# Tuning a nanobody against a DUF721 domain from Inhella

A glutamine on one of the target's helices stood out at this site, because the starting nanobody both packed against it and hydrogen-bonded to it through its backbone. The target was a DUF721 domain-containing protein from Inhella, possibly just one domain of it, and the binder was a 115-residue VHH. All structures and binding outcomes here came from a model, and none was measured.

Target sequence: MSGPRYLHRPLRPTVPAAVPVSQALQAHAGLVHLTQMAQAAQARLTTVKKGLPVSMHGSLVAGAVDEEGWTLLVTSAAAAAKLRQFQPQLQALLQARFGPGLLRIKRTV

Starting nanobody: QVQLVESGGGLVQAGGSLRLSCAASGFTSPILFMYWYRQAPGKEREWVAAISLFQGDTEYADSVKGRFTISRDNAKNTVYLQMNSLKPEDTAVYYCYVKLSRKYWGQGTQVTVSA

Here is the predicted structure of the unmutated complex.
Amino acid sequence: MSGPRYLHRPLRPTVPAAVPVSQALQAHAGLVHLTQMAQAAQARLTTVKKGLPVSMHGSLVAGAVDEEGWTLLVTSAAAAAKLRQFQPQLQALLQARFGPGLLRIKRTV
Amino acid sequence: QVQLVESGGGLVQAGGSLRLSCAASGFTSPILFMYWYRQAPGKEREWVAAISLFQGDTEYADSVKGRFTISRDNAKNTVYLQMNSLKPEDTAVYYCYVKLSRKYWGQGTQVTVSA
């Protein structure tokens, strides 16, 4: 997937100097990290949906994945209340698949 | 009283198959998932597979994908683990598991795979 991605569009037709390889690698590594985090968040959302009725799926949005665990964002108060009722069971599935972590359920405002 | 009772373990040669069963009874709260875990001698208990009781969707540990199949028979309130292409490293005590507010484990059933 991945050759380095650097470049491209200098401000003016004349580019004063090439970006050093270390800077290009750091920028590429940052983009890879963000993509991996987004993919990890989506994988957790997809896993949670497997235990829930399809009617609830539209209220769910992938939230942050961090050192402590995973956030599931919920767009309605009713869905959030129901999900909190099942939080231990949803957390256990995520922990079985992805390792230790806390499932946080937060409502979007 | 809440119970999970495993059966179907035994001794089998490498490449063989076994089918484990877990009968669940006494649960009064809704259960979203049932699980198989296993514990080899001297190792920590590890997750093997899970099944969603509402939708039938399944999840597997990478080490067993393509060889093991978890399934459910709702009429019998029973979950199964079909284990094919068994390897000596699959030797373990296999446990049925449910997590609600508490953790519920069965007694375990021994699976031994000889070379």
């Amino acid at each position: 997937m991945s050759g380095p991605r650097y470049l491209h569009r200098p401000l003016r037709p004349t580019v004063p100097a090439a970006v050093p390889v270390s800077q290009a690698l750091q920028a590429h590594a940052g983009l890879v990290h963000l993509t991996q985090m987004a993919q990890a968040a989506q994988a957790r959302l997809t896993t949670v949906k497997k235990g829930l009725p399809v009617s609830m799926h539209g209220s769910l949005v992938a939230g942050a994945v961090d050192e402590e665990g995973w956030t599931l964002l919920v767009t309605s108060a009713a869905a959030a209340a129901k999900l909190r009722q099942f939080q231990p069971q949803l957390q256990a599935l995520l922990q079985a698949r992805f390792g230790p972590g806390l499932l946080r359920i937060k409502r979007t405002v | 009283q809440v119970q999970l009772v495993e059966s179907g373990g035994g001794l089998v040669q490498a490449g063989g198959s076994l089918r484990l069963s877990c009968a669940a009874s006494g649960f009064t709260s809704p259960i979203l998932f049932m699980y198989w875990y296993r514990q080899a001698p001297g190792k920590e208990r590890e997750w093997v597979a899970a099944i969603s009781l509402f939708q039938g969707d399944t999840e597997y540990a990478d080490s067993v994908k393509g060889r093991f199949t978890i399934s459910r028979d709702n009429a019998k309130n029973t979950v199964y683990l079909q284990m094919n292409s068994l390897k000596p490293e699959d030797t373990a005590v296999y446990y049925c598991y449910v997590k609600l507010s508490r953790k519920y484990w069965g007694q375990g059933t021994q699976v031994t795979v000889s070379a």

Numbering runs sequentially along each chain, with no antibody scheme. That glutamine was the target's Gln89, flanked by hydrophobic Phe86, Leu90 and Leu93. The binder's CDR1 lay across this patch, CDR2 met the target's Lys49, Lys50 and loop residue Leu52, and CDR3 touched Gln89 and Ala92. Each mutant was made from the best design so far, called the parent.

## 1. Lys99→Tyr

The binder's Lys99, in CDR3, packed against the target's Ala92. With tyrosine in its place, the target was predicted to be engaged worse than by the parent. No reliable pose emerged, so how the ring sat was unknown, and the starting design stayed.

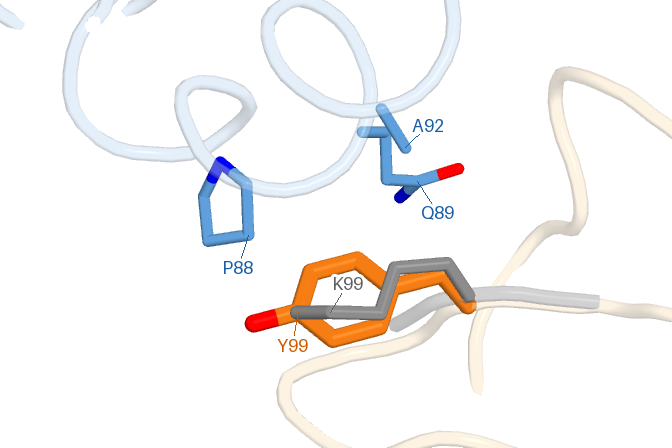
Lys99→Tyr overlaid on the parent's pose near target Pro88, Gln89 and Ala92, with the old side chain gray, the new one orange and target residues blue. Dashes in these pictures mark polar contacts in a single prediction; the text follows the consensus of the predictions, so the two can differ.

## 2. Leu100→Tyr

Next door, the binder's Leu100 leaned on the target's Gln89. Following this mutation, the nanobody was expected to bind less tightly. The model could not place it with confidence, leaving no contacts to explain the drop.

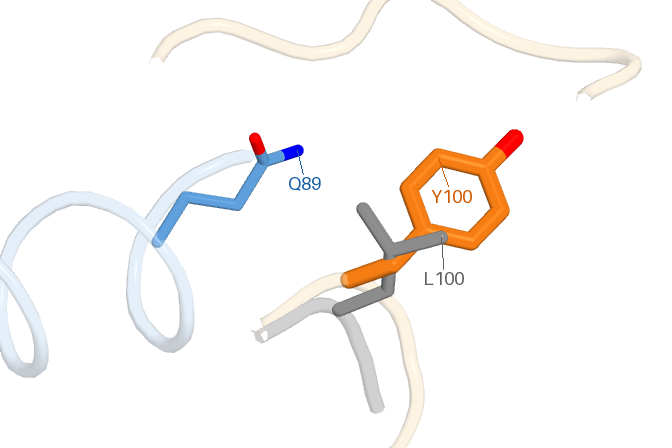
Leu100→Tyr beside target Gln89.

## 3. Ser29→Leu

The binder's Ser29, in CDR1, had no lasting contact with the target. Set against the parent, the leucine mutant was computed to be far worse, with no dependable pose. Added hydrophobic surface was apparently not enough by itself.

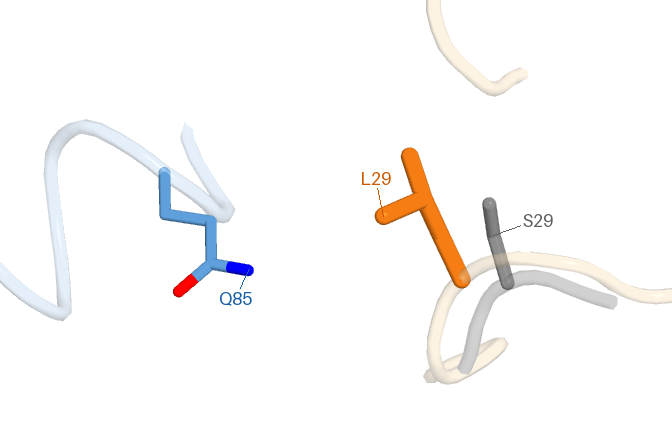
Ser29→Leu near target Gln85.

## 4. Thr28→Ser + Lys99→Tyr + Leu100→Tyr

Both CDR3 mutations, at the positions touching the target's Ala92 and Gln89, were joined by one at the binder's Thr28, a CDR1 residue without a steady contact. The predicted binding call was a large loss. The pose was uncertain, and the starting design remained the parent.

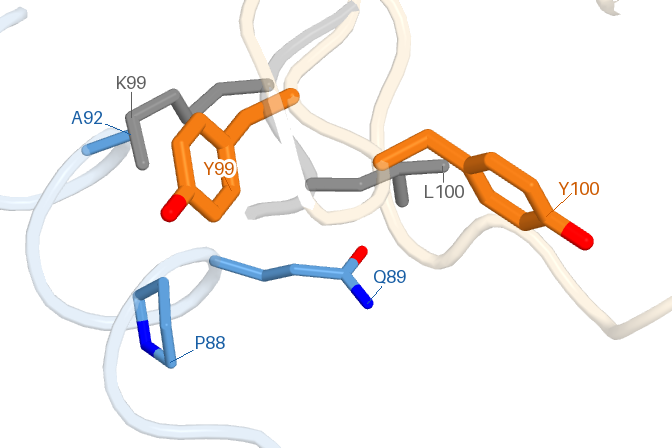
The Lys99→Tyr and Leu100→Tyr mutations overlaid on the parent's pose by target Pro88, Gln89 and Ala92.

## 5. Ser29→Leu + Lys99→Tyr + Leu100→Tyr

Here the replacements for Lys99 and Leu100, which touched the target's Ala92 and Gln89, were paired with leucine at the binder's non-contacting Ser29. This mutant was predicted to be far better able to bind, and it became the parent.

Leu29 packed on the target's Gln85, Tyr99 covered Pro88 and Ala92, and Tyr100 grazed Pro88 and Gln89. The binder's Pro30 gained target Phe86, and its Phe54 gained target Leu52. Its Phe33 picked up Lys50 while leaving Gln89 and Leu90, and its Tyr35 lost a hydrogen bond to the Leu93 backbone.

Aromatic rings stack well on proline, which may have helped Tyr99. But each mutation had lost alone, so the credit belonged to the combination, perhaps because CDR1 and CDR3 together supported a shifted seating on the helix.

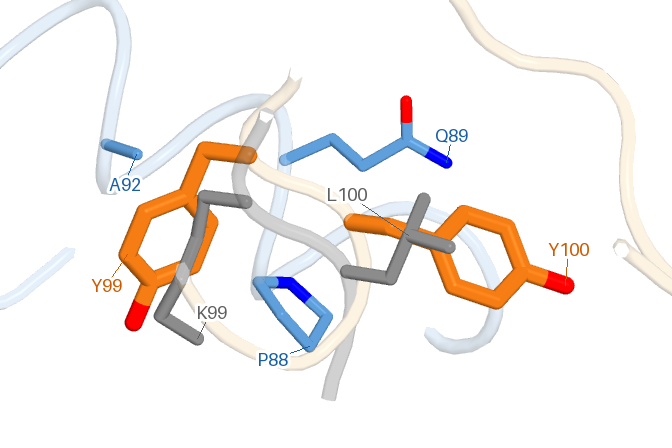
The Lys99→Tyr and Leu100→Tyr mutations facing target Pro88, Gln89 and Ala92.

## 6. Phe33→Asn + Asp57→Glu + Glu59→Val

The binder's Phe33 packed on the target's Lys50, Gly51 and Leu93. In CDR2, Asp57 brushed Lys50, and Glu59 formed salt bridges with Lys50 and Arg97. With all three replaced, modelled engagement was far worse than the parent's, and no firm pose appeared. Losing the ring or the Glu59 charge could have been responsible, but the effects could not be separated.

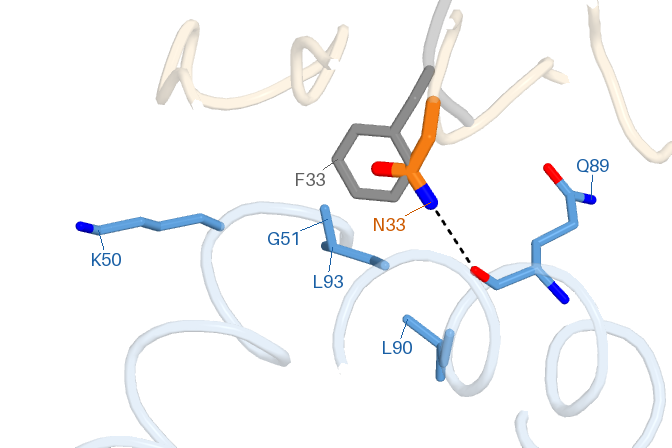
Phe33→Asn among target Lys50, Gly51, Gln89, Leu90 and Leu93.

## 7. Phe54→Trp + Gln55→Arg + Tyr99→Trp

In CDR2, Phe54 rested on the target's Leu52 and Pro53, and Gln55 hydrogen-bonded to the Leu52 backbone. The binder's Tyr99 lay on Pro88 and Ala92. After these mutations, binding was expected to be much weaker, and the placement was unreliable. The larger rings may have crowded the interface, or arginine may have been repelled by the target's Lys49 and Lys50.

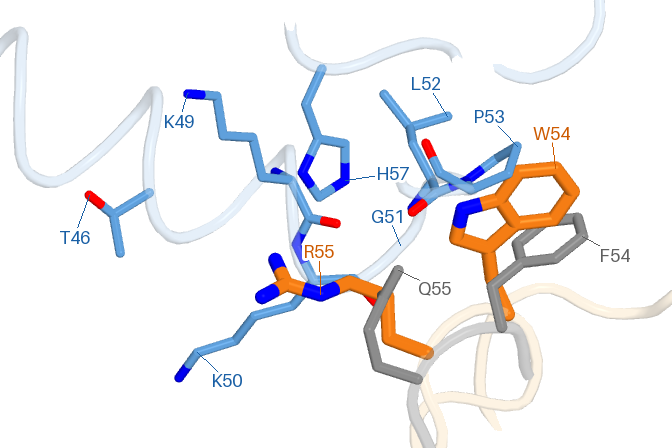
Gln55→Arg and Phe54→Trp overlaid on the parent's pose by target Lys49, Lys50, Leu52, Pro53 and His57.

## 8. Thr28→Ser

The binder's Thr28 still made no steady contact. Mutant and parent came out about equivalent in the prediction. Serine stayed clear of the target too, although the binder's Gln55 gained packing on target Lys50. A methyl group away from the interface probably mattered little, and the parent was kept.

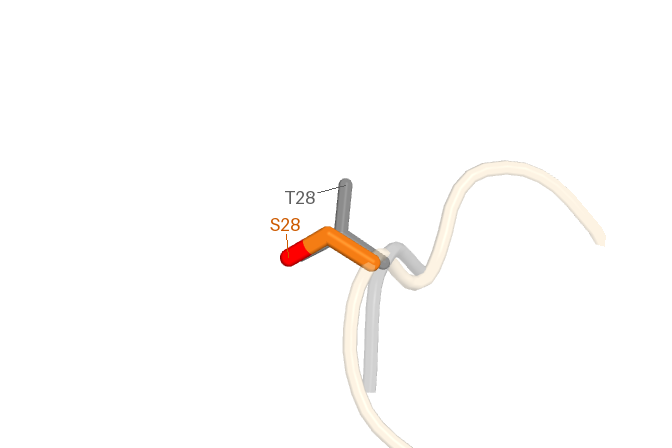
Thr28→Ser, with no target residue close enough to draw.

## 9. Ile31→Met + Ser52→Ala + Phe54→Val

The binder's Ile31 just reached the target's Gln89, its Ser52 hydrogen-bonded to the Lys50 backbone, and its Phe54 covered target Leu52 and Pro53. The computed verdict was a heavy loss, without a trustworthy pose. Alanine has no hydroxyl for that bond and valine has much less reach than phenylalanine, though any of the three could have contributed.

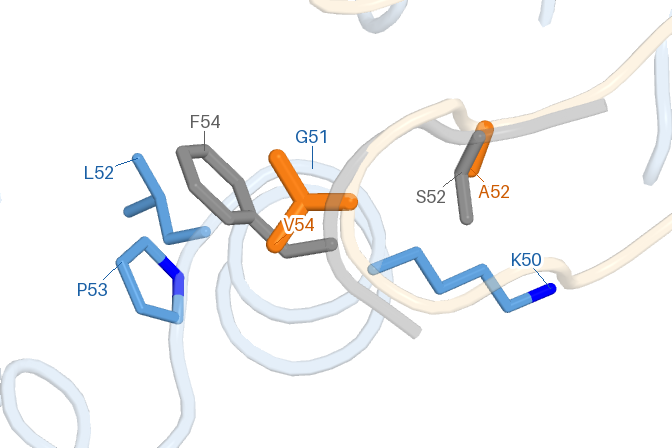
Phe54→Val and Ser52→Ala near target Lys50, Gly51, Leu52 and Pro53.

## 10. Phe54→Thr + Tyr99→Asn + Tyr100→Leu

Three binder rings were replaced: Phe54 on the target's Leu52 and Pro53, Tyr99 on Pro88 and Ala92, and Tyr100 at the edge of Pro88 and Gln89. The model rated this mutant far less able to bind and could not settle its position. Small polar residues probably covered the target's prolines poorly, but no mutation was isolated.

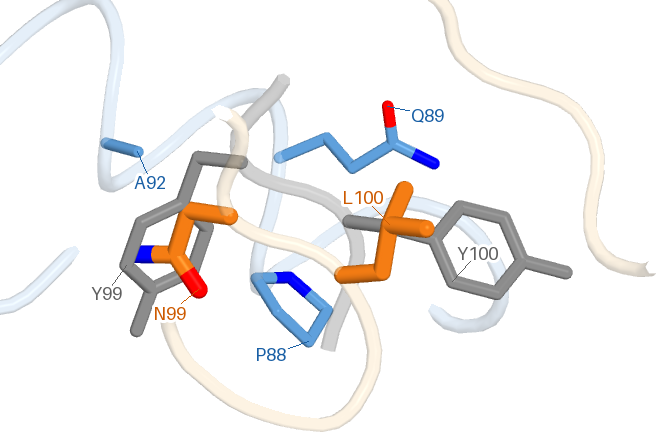
Tyr99→Asn and Tyr100→Leu by target Pro88, Gln89 and Ala92.

## 11. Gln55→Asn

The binder's Gln55 hydrogen-bonded to the backbone of the target's Leu52. With asparagine there, predicted engagement fell far below the parent's, and no convincing pose remained. Asparagine carries the same amide on a side chain one carbon shorter, so reach was the likely problem.

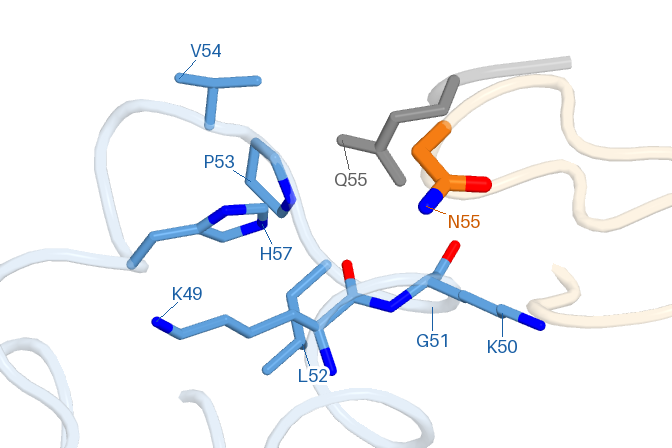
Gln55→Asn overlaid on the parent's pose near target Lys49, Leu52, Val54 and His57.

## 12. Leu53→Phe

The binder's Leu53, in CDR2, had no persistent target contact. Following the mutation, the nanobody was expected to bind more tightly, and this mutant became the parent.

Phe53 made no steady contact either, but its neighbours gained some. The binder's Phe54 reached target Phe86, and its Gln55 added hydrogen bonds to target His57 and the Lys49 backbone. Its Glu59 lost the salt bridge to Arg97. The ring may have acted indirectly by shaping CDR2.

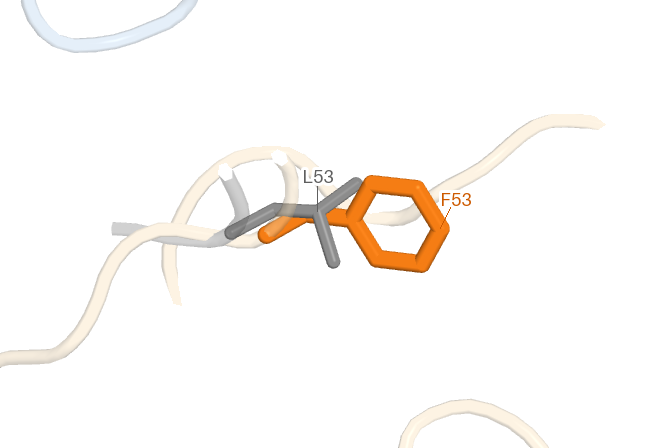
Leu53→Phe, with no target residue near enough to show.

## 13. Ile31→His + Leu32→Tyr + Phe54→Ser

The binder's Ile31 skimmed the target's Gln89, while Leu32 packed on Phe86, Gln89 and Leu90 and bonded to Gln89 through its backbone. Its Phe54 touched target Leu52, Pro53 and Phe86. Against the new parent, the mutant was computed to be far worse and lacked a credible pose. Three polar replacements around a largely hydrophobic patch probably fitted badly, though their shares were unknown.

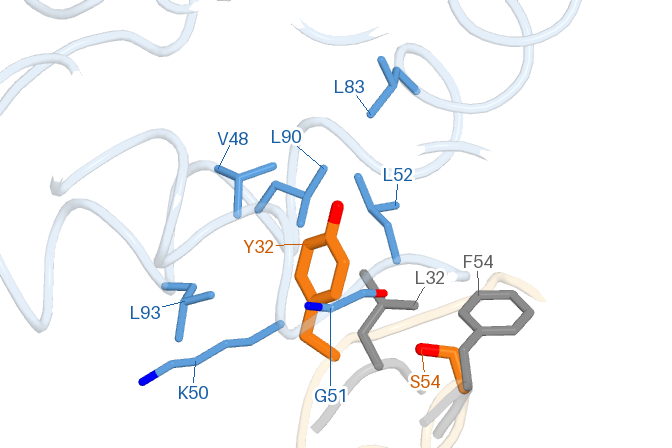
Leu32→Tyr and Phe54→Ser overlaid on the parent's pose near target Gly51, Leu52, Leu90 and Leu93.

## 14. Gln55→Met

The binder's Gln55 hydrogen-bonded to the target's His57 and the backbones of Lys49 and Leu52, and packed on Val54. The predicted call for methionine was a loss.

Met55 packed on target Lys50, Val54 and His57, but the hydrogen bonds were gone, and the binder's Phe54 left Phe86. Regaining the bond from binder Ser52 to the Lys50 backbone and the salt bridge from Glu59 to Arg97 did not compensate. Taken with the asparagine result, this suggested the position needed both length and an amide.

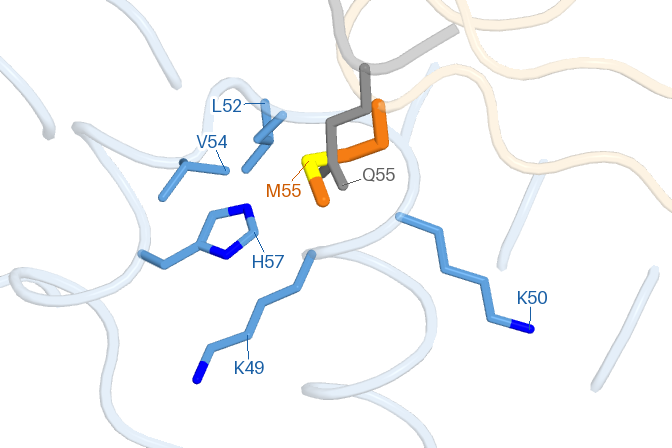
Gln55→Met among target Lys49, Lys50, Leu52, Val54 and His57.

## 15. Pro30→Ala + Phe33→Val + Ser52→Arg

The binder's Pro30 packed on the target's Phe86 and made a backbone hydrogen bond to Gln89. Its Phe33 lay on Lys50, Gly51 and Leu93, and its Ser52 lightly touched Lys50. This mutant was modelled as much less able to bind, with no secure placement. A looser CDR1, lost ring packing and a positive charge beside Lys50 were all plausible causes.

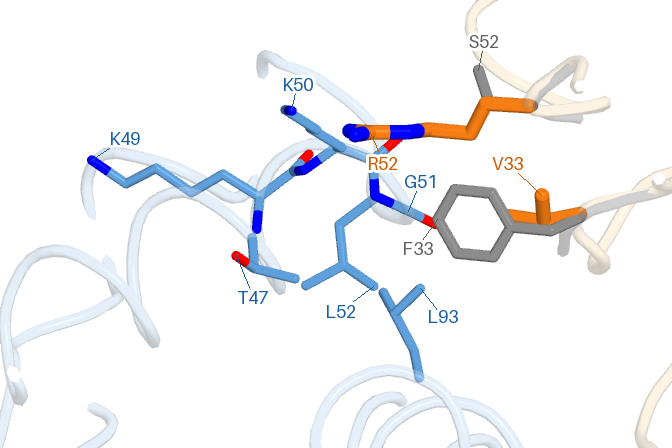
Ser52→Arg and Phe33→Val overlaid on the parent's pose by target Lys49, Lys50, Gly51 and Leu93.

## 16. Leu32→Phe

The binder's Leu32 nestled against the target's Phe86, Gln89 and Leu90, its backbone bonded to Gln89. With phenylalanine in place, the target was predicted to be engaged far worse, and the pose became uncertain. Both residues are hydrophobic, so size or shape was the likelier issue.

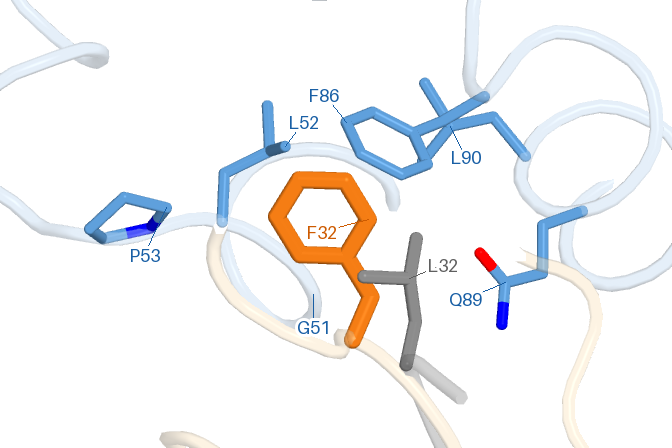
Leu32→Phe near target Phe86, Gln89 and Leu90.

## 17. Leu32→Ile + Phe33→Glu + Phe54→Thr

These binder positions spanned the hydrophobic centre: Leu32 on target Phe86, Gln89 and Leu90, Phe33 on Lys50, Gly51 and Leu93, and Phe54 on Leu52, Pro53 and Phe86. Following the mutations, binding was expected to weaken sharply, and no reliable pose was found. Altered branching, a charge beside Leu93 or the loss of the rings could each have hurt.

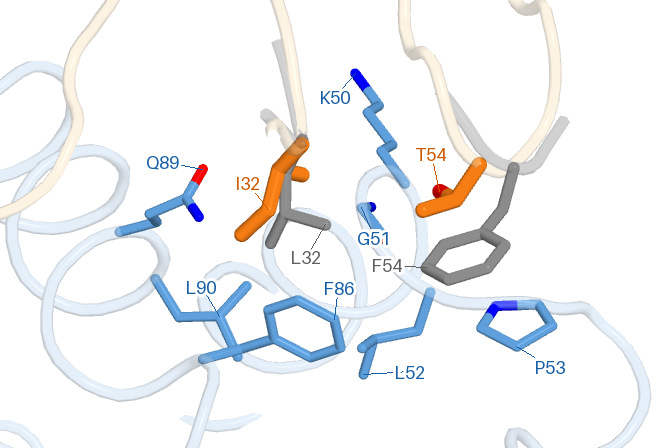
Leu32→Ile and Phe54→Thr overlaid on the parent's pose by target Leu52, Pro53, Phe86, Gln89 and Leu90.

## 18. Phe54→Arg

The binder's Phe54 linked the target's Leu52 and Pro53 to Phe86. Compared with the parent, the arginine mutant was predicted to be far worse and could not be placed confidently. As the only mutation of this position on its own, it gave the clearest hint that a charged, flexible chain could not replace the ring on this nonpolar surface.

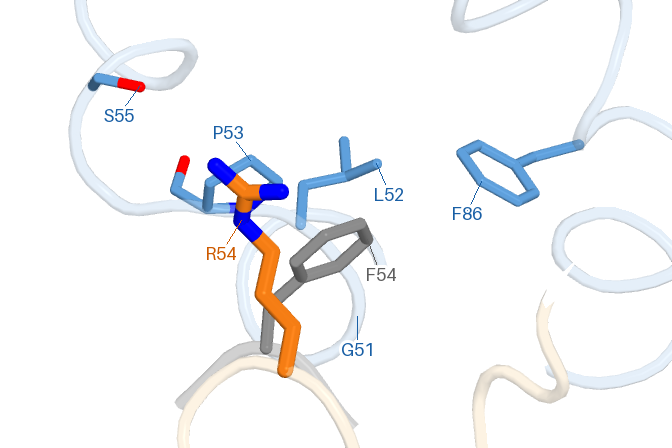
Phe54→Arg near target Leu52, Pro53 and Phe86.

## 19. Ile31→Leu

The binder's Ile31 made only glancing contact with the target's Gln89. The computed call for leucine was a large loss. Leu31 grazed Gln89 in the same way, and the binder's Ser52 even regained its bond to the Lys50 backbone, so the contacts did not explain the result. Isoleucine's branching may have helped shape CDR1.

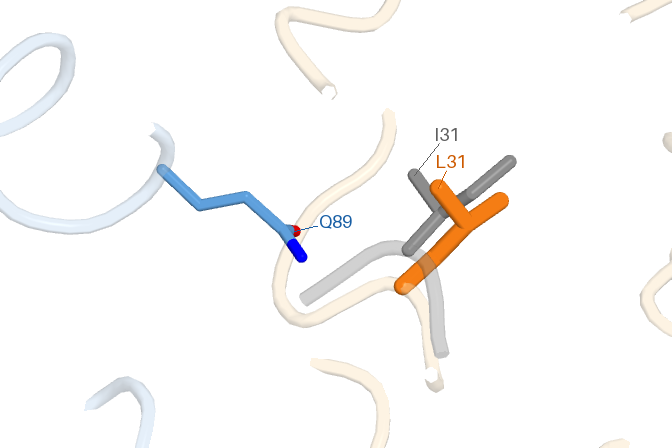
Ile31→Leu beside target Gln89.

## What this target wants from a binder

The best design was mutant 12, carrying Ser29→Leu + Leu53→Phe + Lys99→Tyr + Leu100→Tyr. It was predicted to bind far better than the start, with moderate confidence in its interface.

Final nanobody: QVQLVESGGGLVQAGGSLRLSCAASGFTLPILFMYWYRQAPGKEREWVAAISFFQGDTEYADSVKGRFTISRDNAKNTVYLQMNSLKPEDTAVYYCYVYYSRKYWGQGTQVTVSA

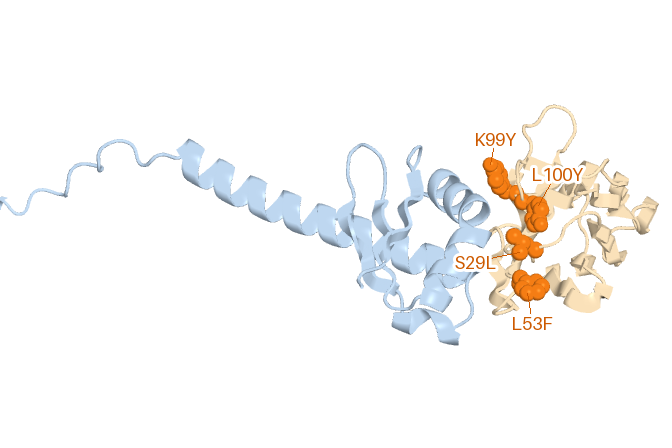
The final complex, with the target pale blue, the binder pale orange and side chains that differ from the start as orange spheres.

The predictions favored a close hydrophobic fit around the target's Gln89. The binder's Pro30 and Leu32 packed on Phe86 and offered their backbones to Gln89, with leucine clearly preferred over phenylalanine at 32. Phe33 covered target Lys50, Gly51 and Leu93, although it was never mutated alone. At the edges, Leu29 on target Gln85 and Tyr99 on Ala92 were favored as a set with Tyr100.

In CDR2, the model favored phenylalanine at 54 against target Leu52, Pro53 and Phe86, and glutamine at 55, whose amide reached His57 and the Lys49 and Leu52 backbones. Acidic Glu59 paired with target Lys50, though its worth was not isolated.

The predictions argued against small, polar or charged replacements for the central rings, mostly on evidence from combined mutants, and against shortening Gln55 or removing its amide. They also cautioned against judging binder positions by contacts alone: Thr28 tolerated serine, but phenylalanine was preferred at 53 and isoleucine at 31 despite little or no contact with the target.